User: What surface does this minibinder cover on Hfq, the RNA-binding protein from Jannaschia sp.?

Target: MAENKQNLQDAFLNHVRKTKVPVTIFLINGVKLQGVITWFDNFCVLLRRDGQSQLVYKHAISTVMPAQPISLYDGEE

Starting binder: SEEEYITLEEFEELMSEVADELAELADELSPEDSAYVKNLLKIQIYFHVNEYEKAGEKSVSISRLEIFKRHFSEAFNMLIKSLKKKQ

Predicted structure:
């Protein structure tokens, strides 16, 4: 069962989406994207920057780095 | 064109070793900032393990592992530097 890892991913993505904290997305191909994650599902995130949105597949992501510290726990750990 | 592969379990172990090294660099930060870096490292590793498991992939290429290690190091060194500047 992979439910714990999925729950952590969902919690992290939902947190940065709700707080609108800017992120840097490191792609496997070496490209870095900056913006706000405005939506996600099981396969993709939607990144908004300068009035434009781009769909980024999770499998292409190497690292998602928030620009500012965020609360990573809510008493769940 | 010849790729060497590791298991997903080995990938998680190797990335955890990288995370431990980065966490040592964060030990100079305040307790709150150090804990943040360490928790974020764990979350990022689980992000990737979860994606491989969802895809049914049981192995990761060595070249892919090296890309992740480099990007982890770059991203987290930048984060740690930024947190040091706030002190």
């Amino acid at each position: 069962m992979a439910e714990n890892k999925q729950n952590l991913q969902d919690a992290f993505l939902n947190h940065v989406r709700k707080t609108k904290v800017p992120v840097t997305i490191f792609l496997i191909n070496g490209v870095k994207l900056q913006g706000v994650i405005t939506w996600f599902d099981n396969f993709c995130v939607l990144l908004r920057r300068d009035g434009q949105s781009q769909l980024v597949y999770k499998h292409a992501i190497s690292t998602v780095m928030p620009a500012q510290p965020i609360s990573l726990y809510d008493g769940e750990e | 064109s010849e790729e060497e592969y590791i298991t997903l379990e080995e990938f998680e172990e190797l990335m955890s070793e990288v995370a431990d090294e980065l966490a040592e660099l964060a030990d100079e930060l305040s307790p709150e900032d150090s804990a943040y870096v360490k928790n974020l490292l764990k979350i990022q590793i689980y992000f990737h393990v979860n994606e491989y498991e969802k895809a049914g992939e049981k192995s990761v290429s060595i070249s892919r592992l090296e890309i992740f290690k480099r990007h982890f190091s770059e991203a987290f060194n930048m984060l740690i530097k930024s947190l040091k500047k706030k002190q």

Advisor: The binder's second helix lies across Hfq's Lys5 to Leu13, Lys58 to Pro66, and Pro69 to Leu72. Its third helix covers Phe26, Ile28 and Met65. All structures and outcomes here are computed, with no experiment behind them.

Mutations are in the binder and apply to the incumbent, the best design so far. Three-letter residue names refer to Hfq unless marked otherwise.

User: What does phenylalanine 47 to tryptophan do? The phenylalanine touches Gln9, Leu13 and Lys58.

Advisor: Predicted binding is greatly improved, making this the incumbent. Tryptophan also reaches Phe12, Ile61 and Val64 and hydrogen-bonds to the Lys58 backbone. Its larger ring probably fills this hydrophobic site better, while supplying an NH donor.

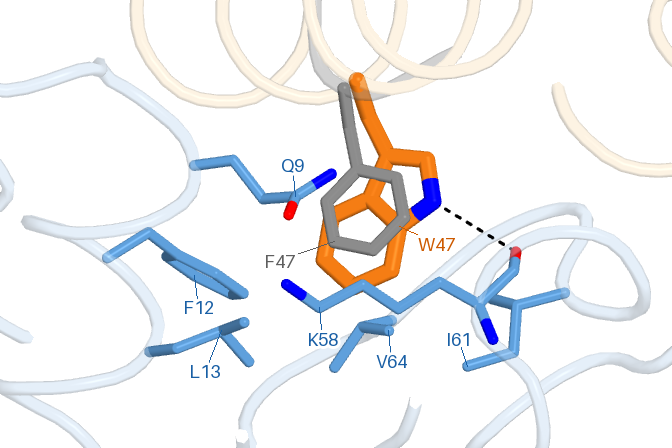
Phenylalanine 47 to tryptophan near Phe12, Lys58 and Val64, with the old side chain gray, the new orange and target residues blue. These views use one predicted model apiece and draw its polar contacts as dashes; the description keeps to bonds found in a majority of the models.

User: What about isoleucine 43 to tyrosine, asparagine 50 to glutamine and glutamate 51 to aspartate? Isoleucine contacts Phe12 and Leu72, asparagine grazes Gln9, and glutamate hydrogen-bonds to Gln9.

Advisor: The variant ranks far lower, with no reliable placement on Hfq. Tyrosine may crowd the site, or aspartate may fall short of Gln9.

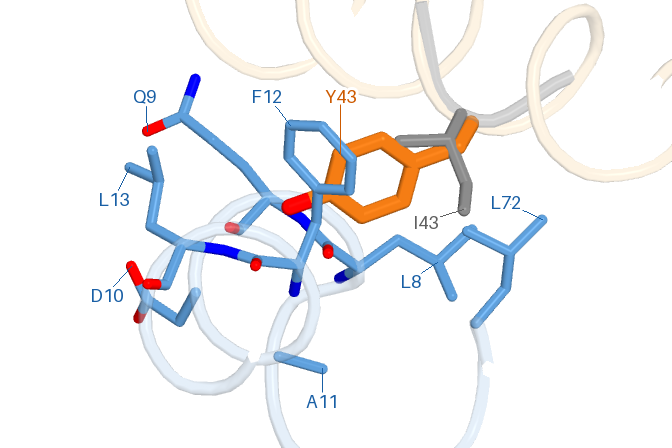
Isoleucine 43 to tyrosine, overlaid on the earlier pose near Phe12 and Leu72.

User: And asparagine 39 to phenylalanine, isoleucine 43 to phenylalanine, tryptophan 47 to alanine and alanine 75 to threonine? The originals meet Leu72, the site around Phe12, and Phe26.

Advisor: Computed binding drops sharply, and the complex is uncertain. Removing the tryptophan ring is a likely cause, though not isolated here.

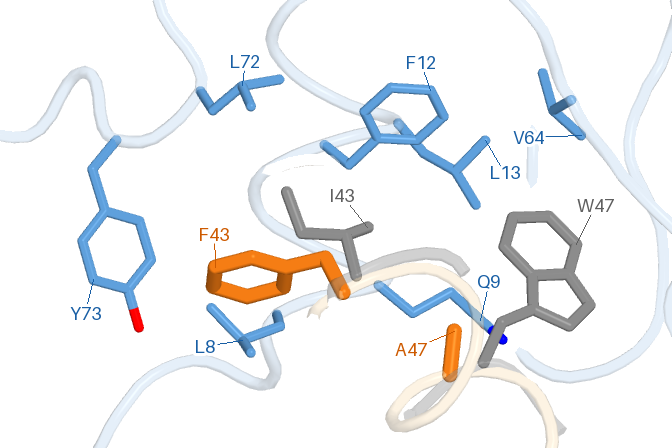
Tryptophan 47 to alanine and isoleucine 43 to phenylalanine, overlaid on the earlier pose near Phe12, Val64 and Leu72.

User: How about glutamine 44 to asparagine, glutamate 57 to aspartate, phenylalanine 68 to tyrosine and lysine 86 to glutamine? Glutamine meets Thr63 and Val64, glutamate brushes His59, phenylalanine contacts Ile28 and Ser62, and lysine has no steady partner.

Advisor: This ranks higher, and all four carry forward. Asparagine retains a hydrogen bond to the Val64 backbone, tyrosine keeps the ring's contacts, and the binder's Glu12 gains a salt bridge with Lys5. No single mutation can take the credit.

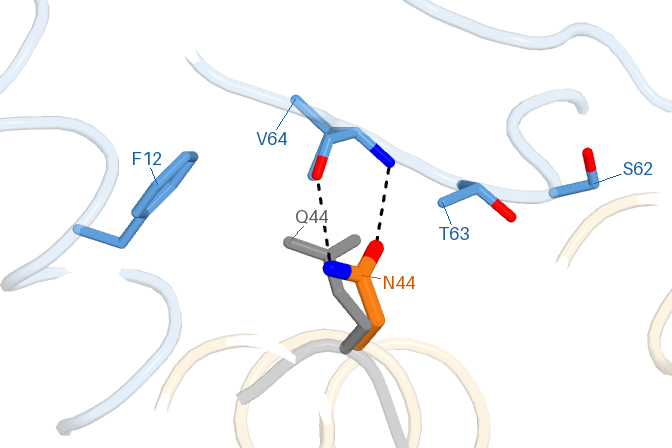
Glutamine 44 to asparagine beside Thr63 and Val64.

User: What happens with glutamate 53 to lysine, arginine 64 to tyrosine and tyrosine 68 to tryptophan? Glutamate has no stable contact, and the others rest on Ile28.

Advisor: Predicted binding is much reduced, leaving no dependable arrangement. Two bulky rings may be too much around Ile28.

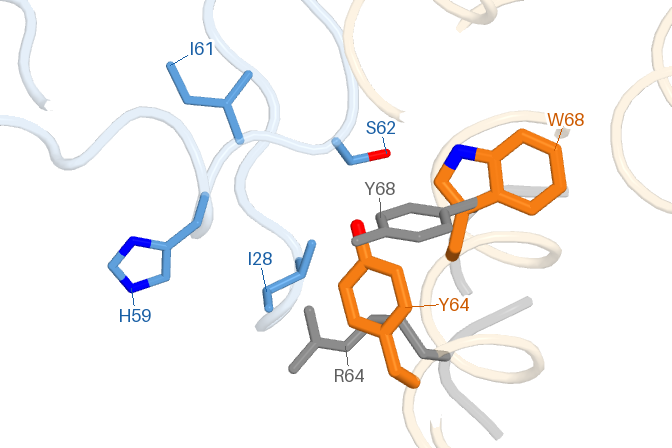
Arginine 64 to tyrosine and tyrosine 68 to tryptophan near Ile28 and Ser62.

User: And tyrosine 46 to phenylalanine, against Lys5 and Leu8?

Advisor: Predicted binding is essentially unchanged, so tyrosine stays. Phenylalanine keeps both contacts, suggesting the hydroxyl adds little.

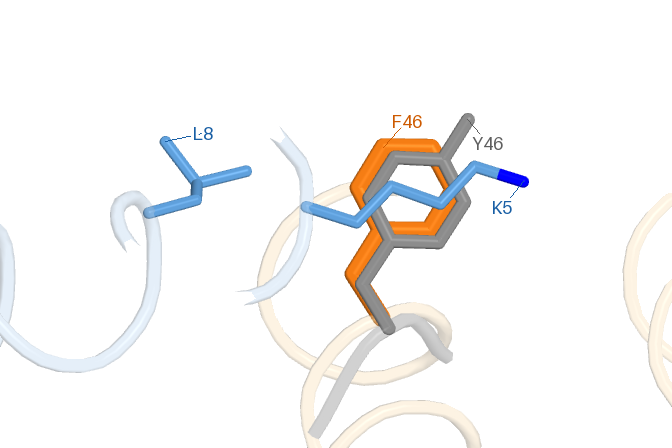
Tyrosine 46 to phenylalanine beside Lys5 and Leu8.

User: What about tryptophan 47 to phenylalanine in this incumbent? Tryptophan spans Phe12 to Val64.

Advisor: It ranks far lower. Phenylalanine loses Phe12, Val64 and the Lys58 backbone bond, supporting the idea that tryptophan's size and donor suit this site.

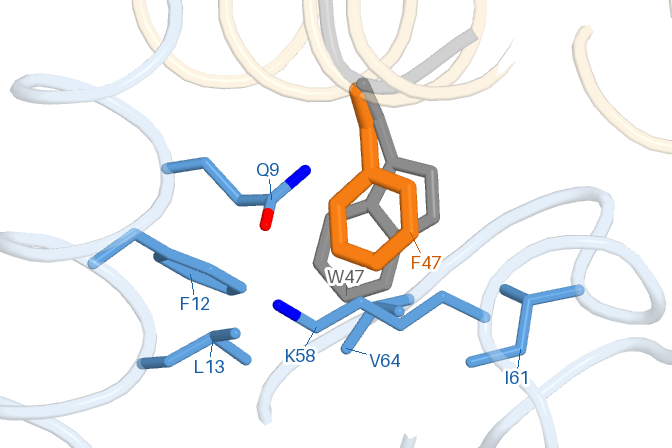
Tryptophan 47 to phenylalanine near Phe12, Lys58 and Val64.

User: Consider tyrosine 36 to phenylalanine, glutamate 51 to glutamine, glutamate 53 to alanine and phenylalanine 76 to tyrosine. Tyrosine covers Pro69, Ile70 and Leu72, glutamate 51 bonds to Gln9, glutamate 53 lacks a partner, and phenylalanine touches Met65.

Advisor: Computed binding goes down steeply. Ring 36 trades Leu72 for Pro66 and Gln68, glutamine misses the Gln9 bond, and the binder's Lys54 loses its bond to Asn42. These losses may add up.

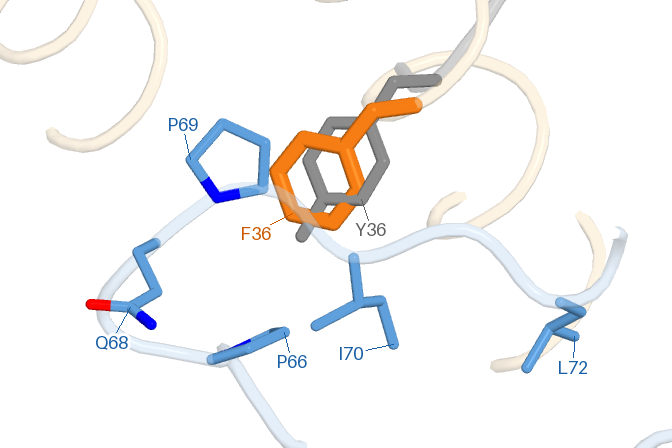
Tyrosine 36 to phenylalanine near Pro69, Ile70 and Leu72.

User: And isoleucine 43 to leucine, tyrosine 46 to lysine and tryptophan 47 to methionine? Their contacts include Leu8, Phe12 and Leu72.

Advisor: The ranking falls a long way, without a trustworthy pose. Flexible chains probably replace the two rings poorly, and lysine could repel Lys5.

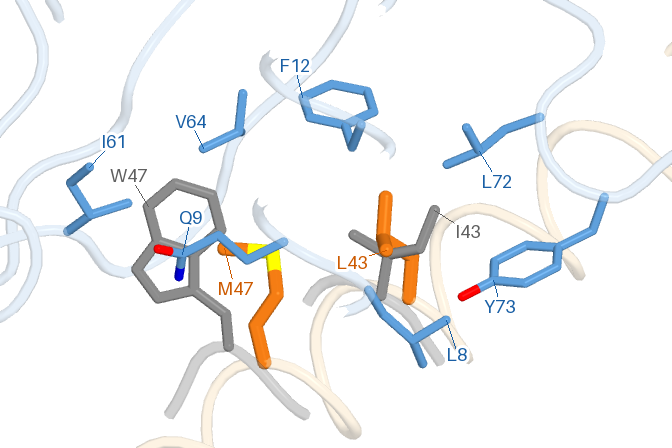
Tryptophan 47 to methionine and isoleucine 43 to leucine near Phe12, Val64 and Leu72.

User: What of glutamate 2 to isoleucine, alanine 35 to lysine and histidine 48 to valine? Only histidine has steady contact, including a bond to the Ser62 backbone.

Advisor: Computed binding goes up substantially, and this becomes the incumbent. Lysine forms a salt bridge with Glu77, valine only skims Ile61 and Ser62, and the binder's Asn50 gains a bond to Gln6. The charge pair or a roomier fit at 48 may help, but neither is tested alone.

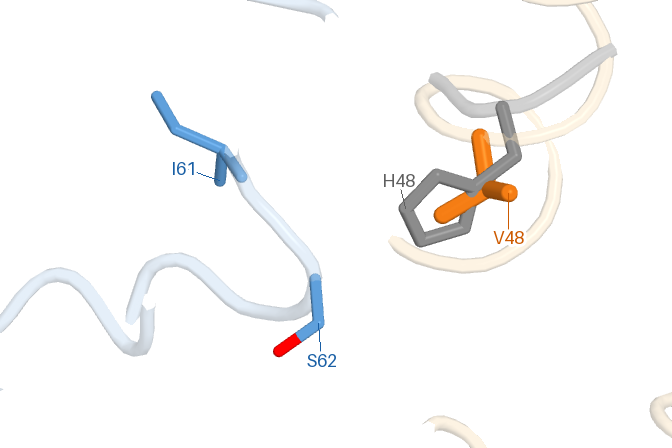
Histidine 48 to valine beside Ile61 and Ser62.

User: How about leucine 40 to glutamate, glutamate 51 to aspartate, glutamate 53 to aspartate and lysine 54 to arginine? Leucine contacts Phe12, Met65 and Pro66, glutamate 51 bonds to Gln9, glutamate 53 grazes Lys5, and lysine bonds to Gln6 and Asn42.

Advisor: This ranks far lower, and its position on Hfq is unclear. Burying a charge at hydrophobic position 40 is one plausible cost.

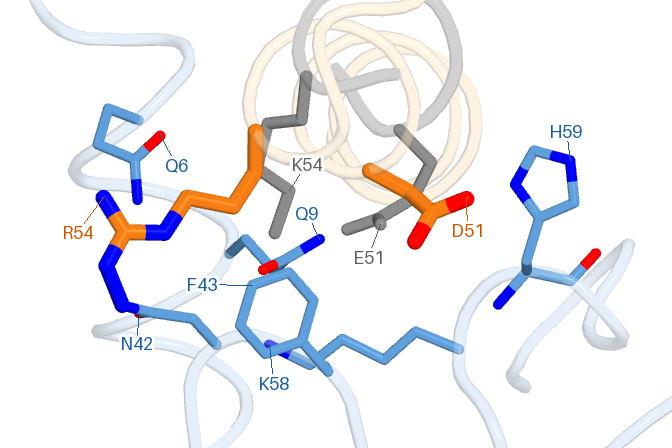
Lysine 54 to arginine and glutamate 51 to aspartate near Gln9, Asn42 and Lys58.

User: And lysine 42 to aspartate, valine 48 to threonine, asparagine 50 to glutamate and glutamate 74 to valine? Lysine and valine touch lightly, asparagine bonds to Gln6, and glutamate pairs with Lys32.

Advisor: Predicted binding is strongly reduced. The Lys32 salt bridge disappears, and the binder's positions 50 and 54 both lose their Gln6 bonds, which may explain the drop.

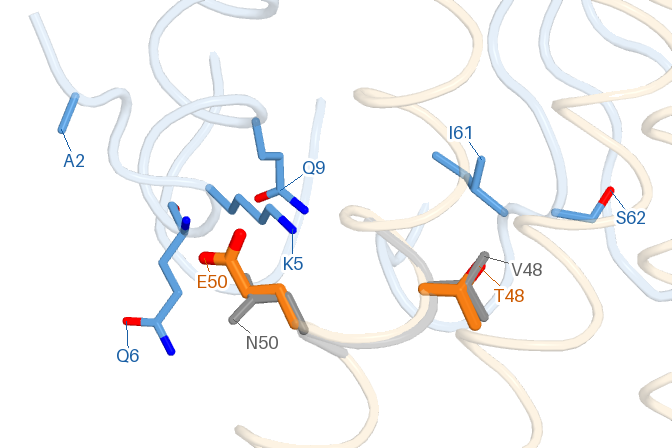
Asparagine 50 to glutamate and valine 48 to threonine near Gln6, Gln9 and Ser62.

User: What about tyrosine 36 to phenylalanine, lysine 42 to valine, glutamate 51 to lysine and leucine 79 to tryptophan? The originals' partners include Leu72, Leu8, Gln9 and Met65, respectively.

Advisor: Computed binding falls markedly. Positions 51 and 79 gain backbone hydrogen bonds, but ring 36 again loses Leu72, and the binder's Trp47 loses Phe12 and its Lys58 bond. The new bonds apparently cannot compensate.

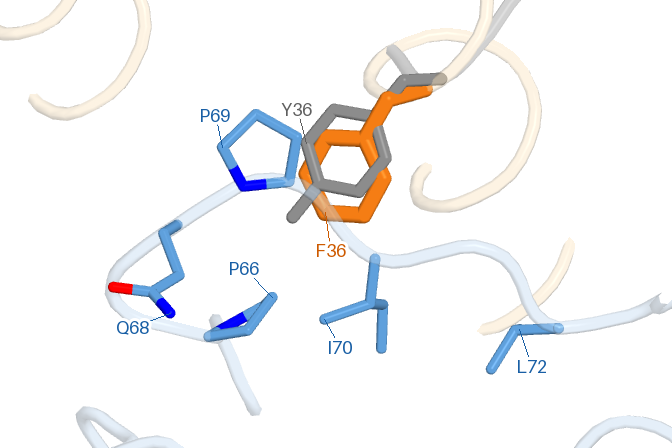
Tyrosine 36 to phenylalanine near Pro69, Ile70 and Leu72.

User: And arginine 64 to asparagine, glutamate 74 to threonine and leucine 83 to isoleucine? Arginine touches Ile28, glutamate meets Phe26 and Lys32, and leucine brushes Pro69.

Advisor: The variant ranks lower. Asparagine keeps Ile28, but threonine hardly reaches Phe26 and cannot form the salt bridge, a possible reason.

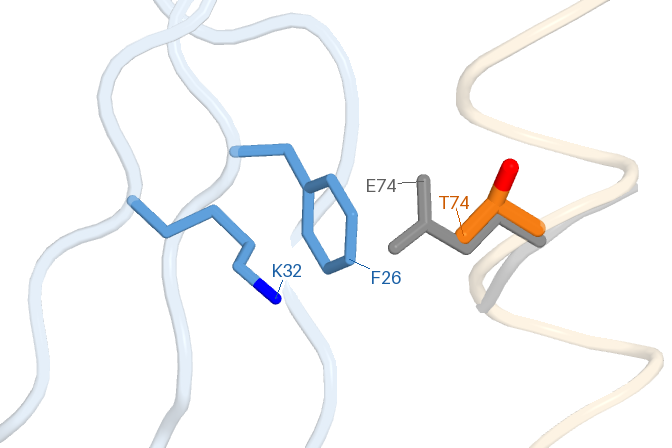
Glutamate 74 to threonine beside Phe26 and Lys32.

User: What does asparagine 44 to arginine do? Asparagine lies against Thr63 and bonds to the Val64 backbone.

Advisor: Predicted binding is heavily reduced. Arginine keeps that bond but contacts Phe12, while the binder's Leu40 loses Phe12 and Pro66. The long chain seems to displace its neighbor's packing.

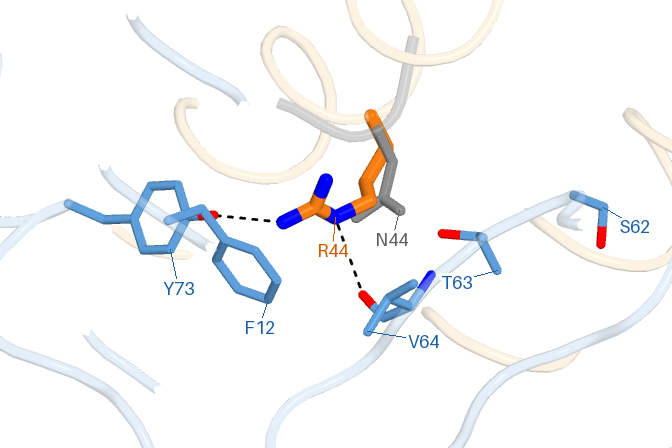
Asparagine 44 to arginine near Phe12, Thr63 and Val64.

User: And asparagine 39 to glutamine, against Leu72?

Advisor: It ranks about the same, so asparagine stays. Glutamine keeps Leu72 and adds a hydrogen bond to Asp74, perhaps too exposed to matter.

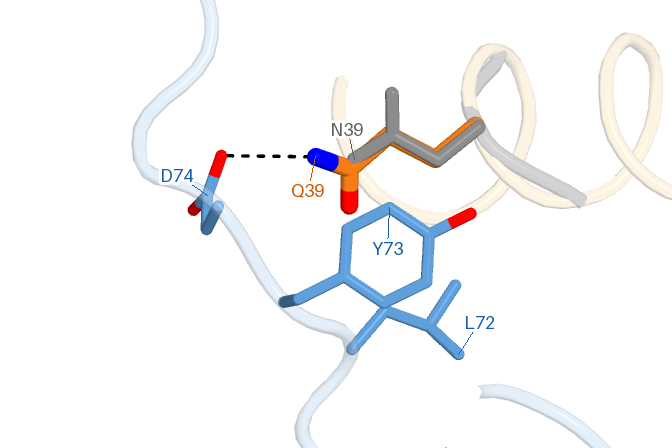
Asparagine 39 to glutamine beside Leu72 and Asp74.

User: How about tryptophan 47 to tyrosine, lysine 54 to glutamine and glutamate 74 to aspartate? Their partners include Phe12, Asn42 and Lys32, respectively.

Advisor: Computed binding goes far down. Tyrosine misses Phe12 and Val64, glutamine loses Asn42, and aspartate has no steady contact. Each could contribute.

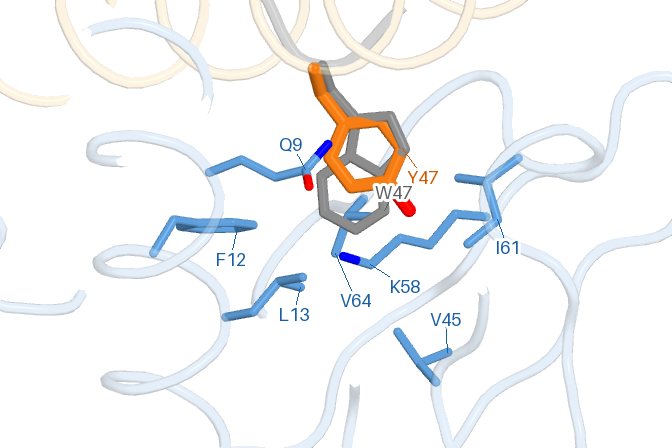
Tryptophan 47 to tyrosine near Phe12, Lys58 and Val64.

User: Which design is best overall?

Advisor: The incumbent carrying the binder's Ile2, Lys35, Asn44, Trp47, Val48, Asp57, Tyr68 and Gln86 ranks far above the start, with a confidently predicted interface.

Final binder: SIEEYITLEEFEELMSEVADELAELADELSPEDSKYVKNLLKINIYWVVNEYEKAGDKSVSISRLEIYKRHFSEAFNMLIKSLKKQQ

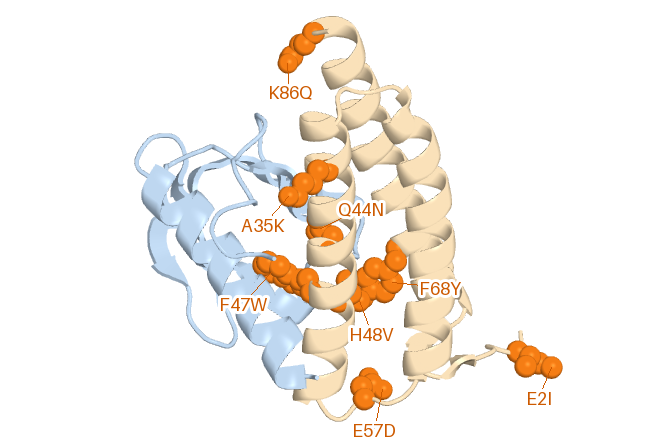
The final complex, with Hfq pale blue, the binder pale orange and changed side chains as orange spheres.

User: What does this target want from a binder?

Advisor: The predictions most clearly favor tryptophan at binder position 47, reaching Phe12 and Val64 and bonding to the Lys58 backbone. At 44 they favor a compact amide over arginine, and at 46 either tyrosine or phenylalanine serves.

Other preferences are less certain because they come from combined mutations. They include tyrosine at 36, aliphatic chains at 40 and 43, valine at 48, and asparagine, glutamate and lysine at 50, 51 and 54 for Gln6, Gln9 and Asn42. At the edges, lysine 35 and glutamate 74 complement Hfq's Glu77 and Lys32.

The predictions argue against smaller side chains at 47, charge at 40, shortened acids at 51 or 74, and bulk that disturbs the packing around Phe12.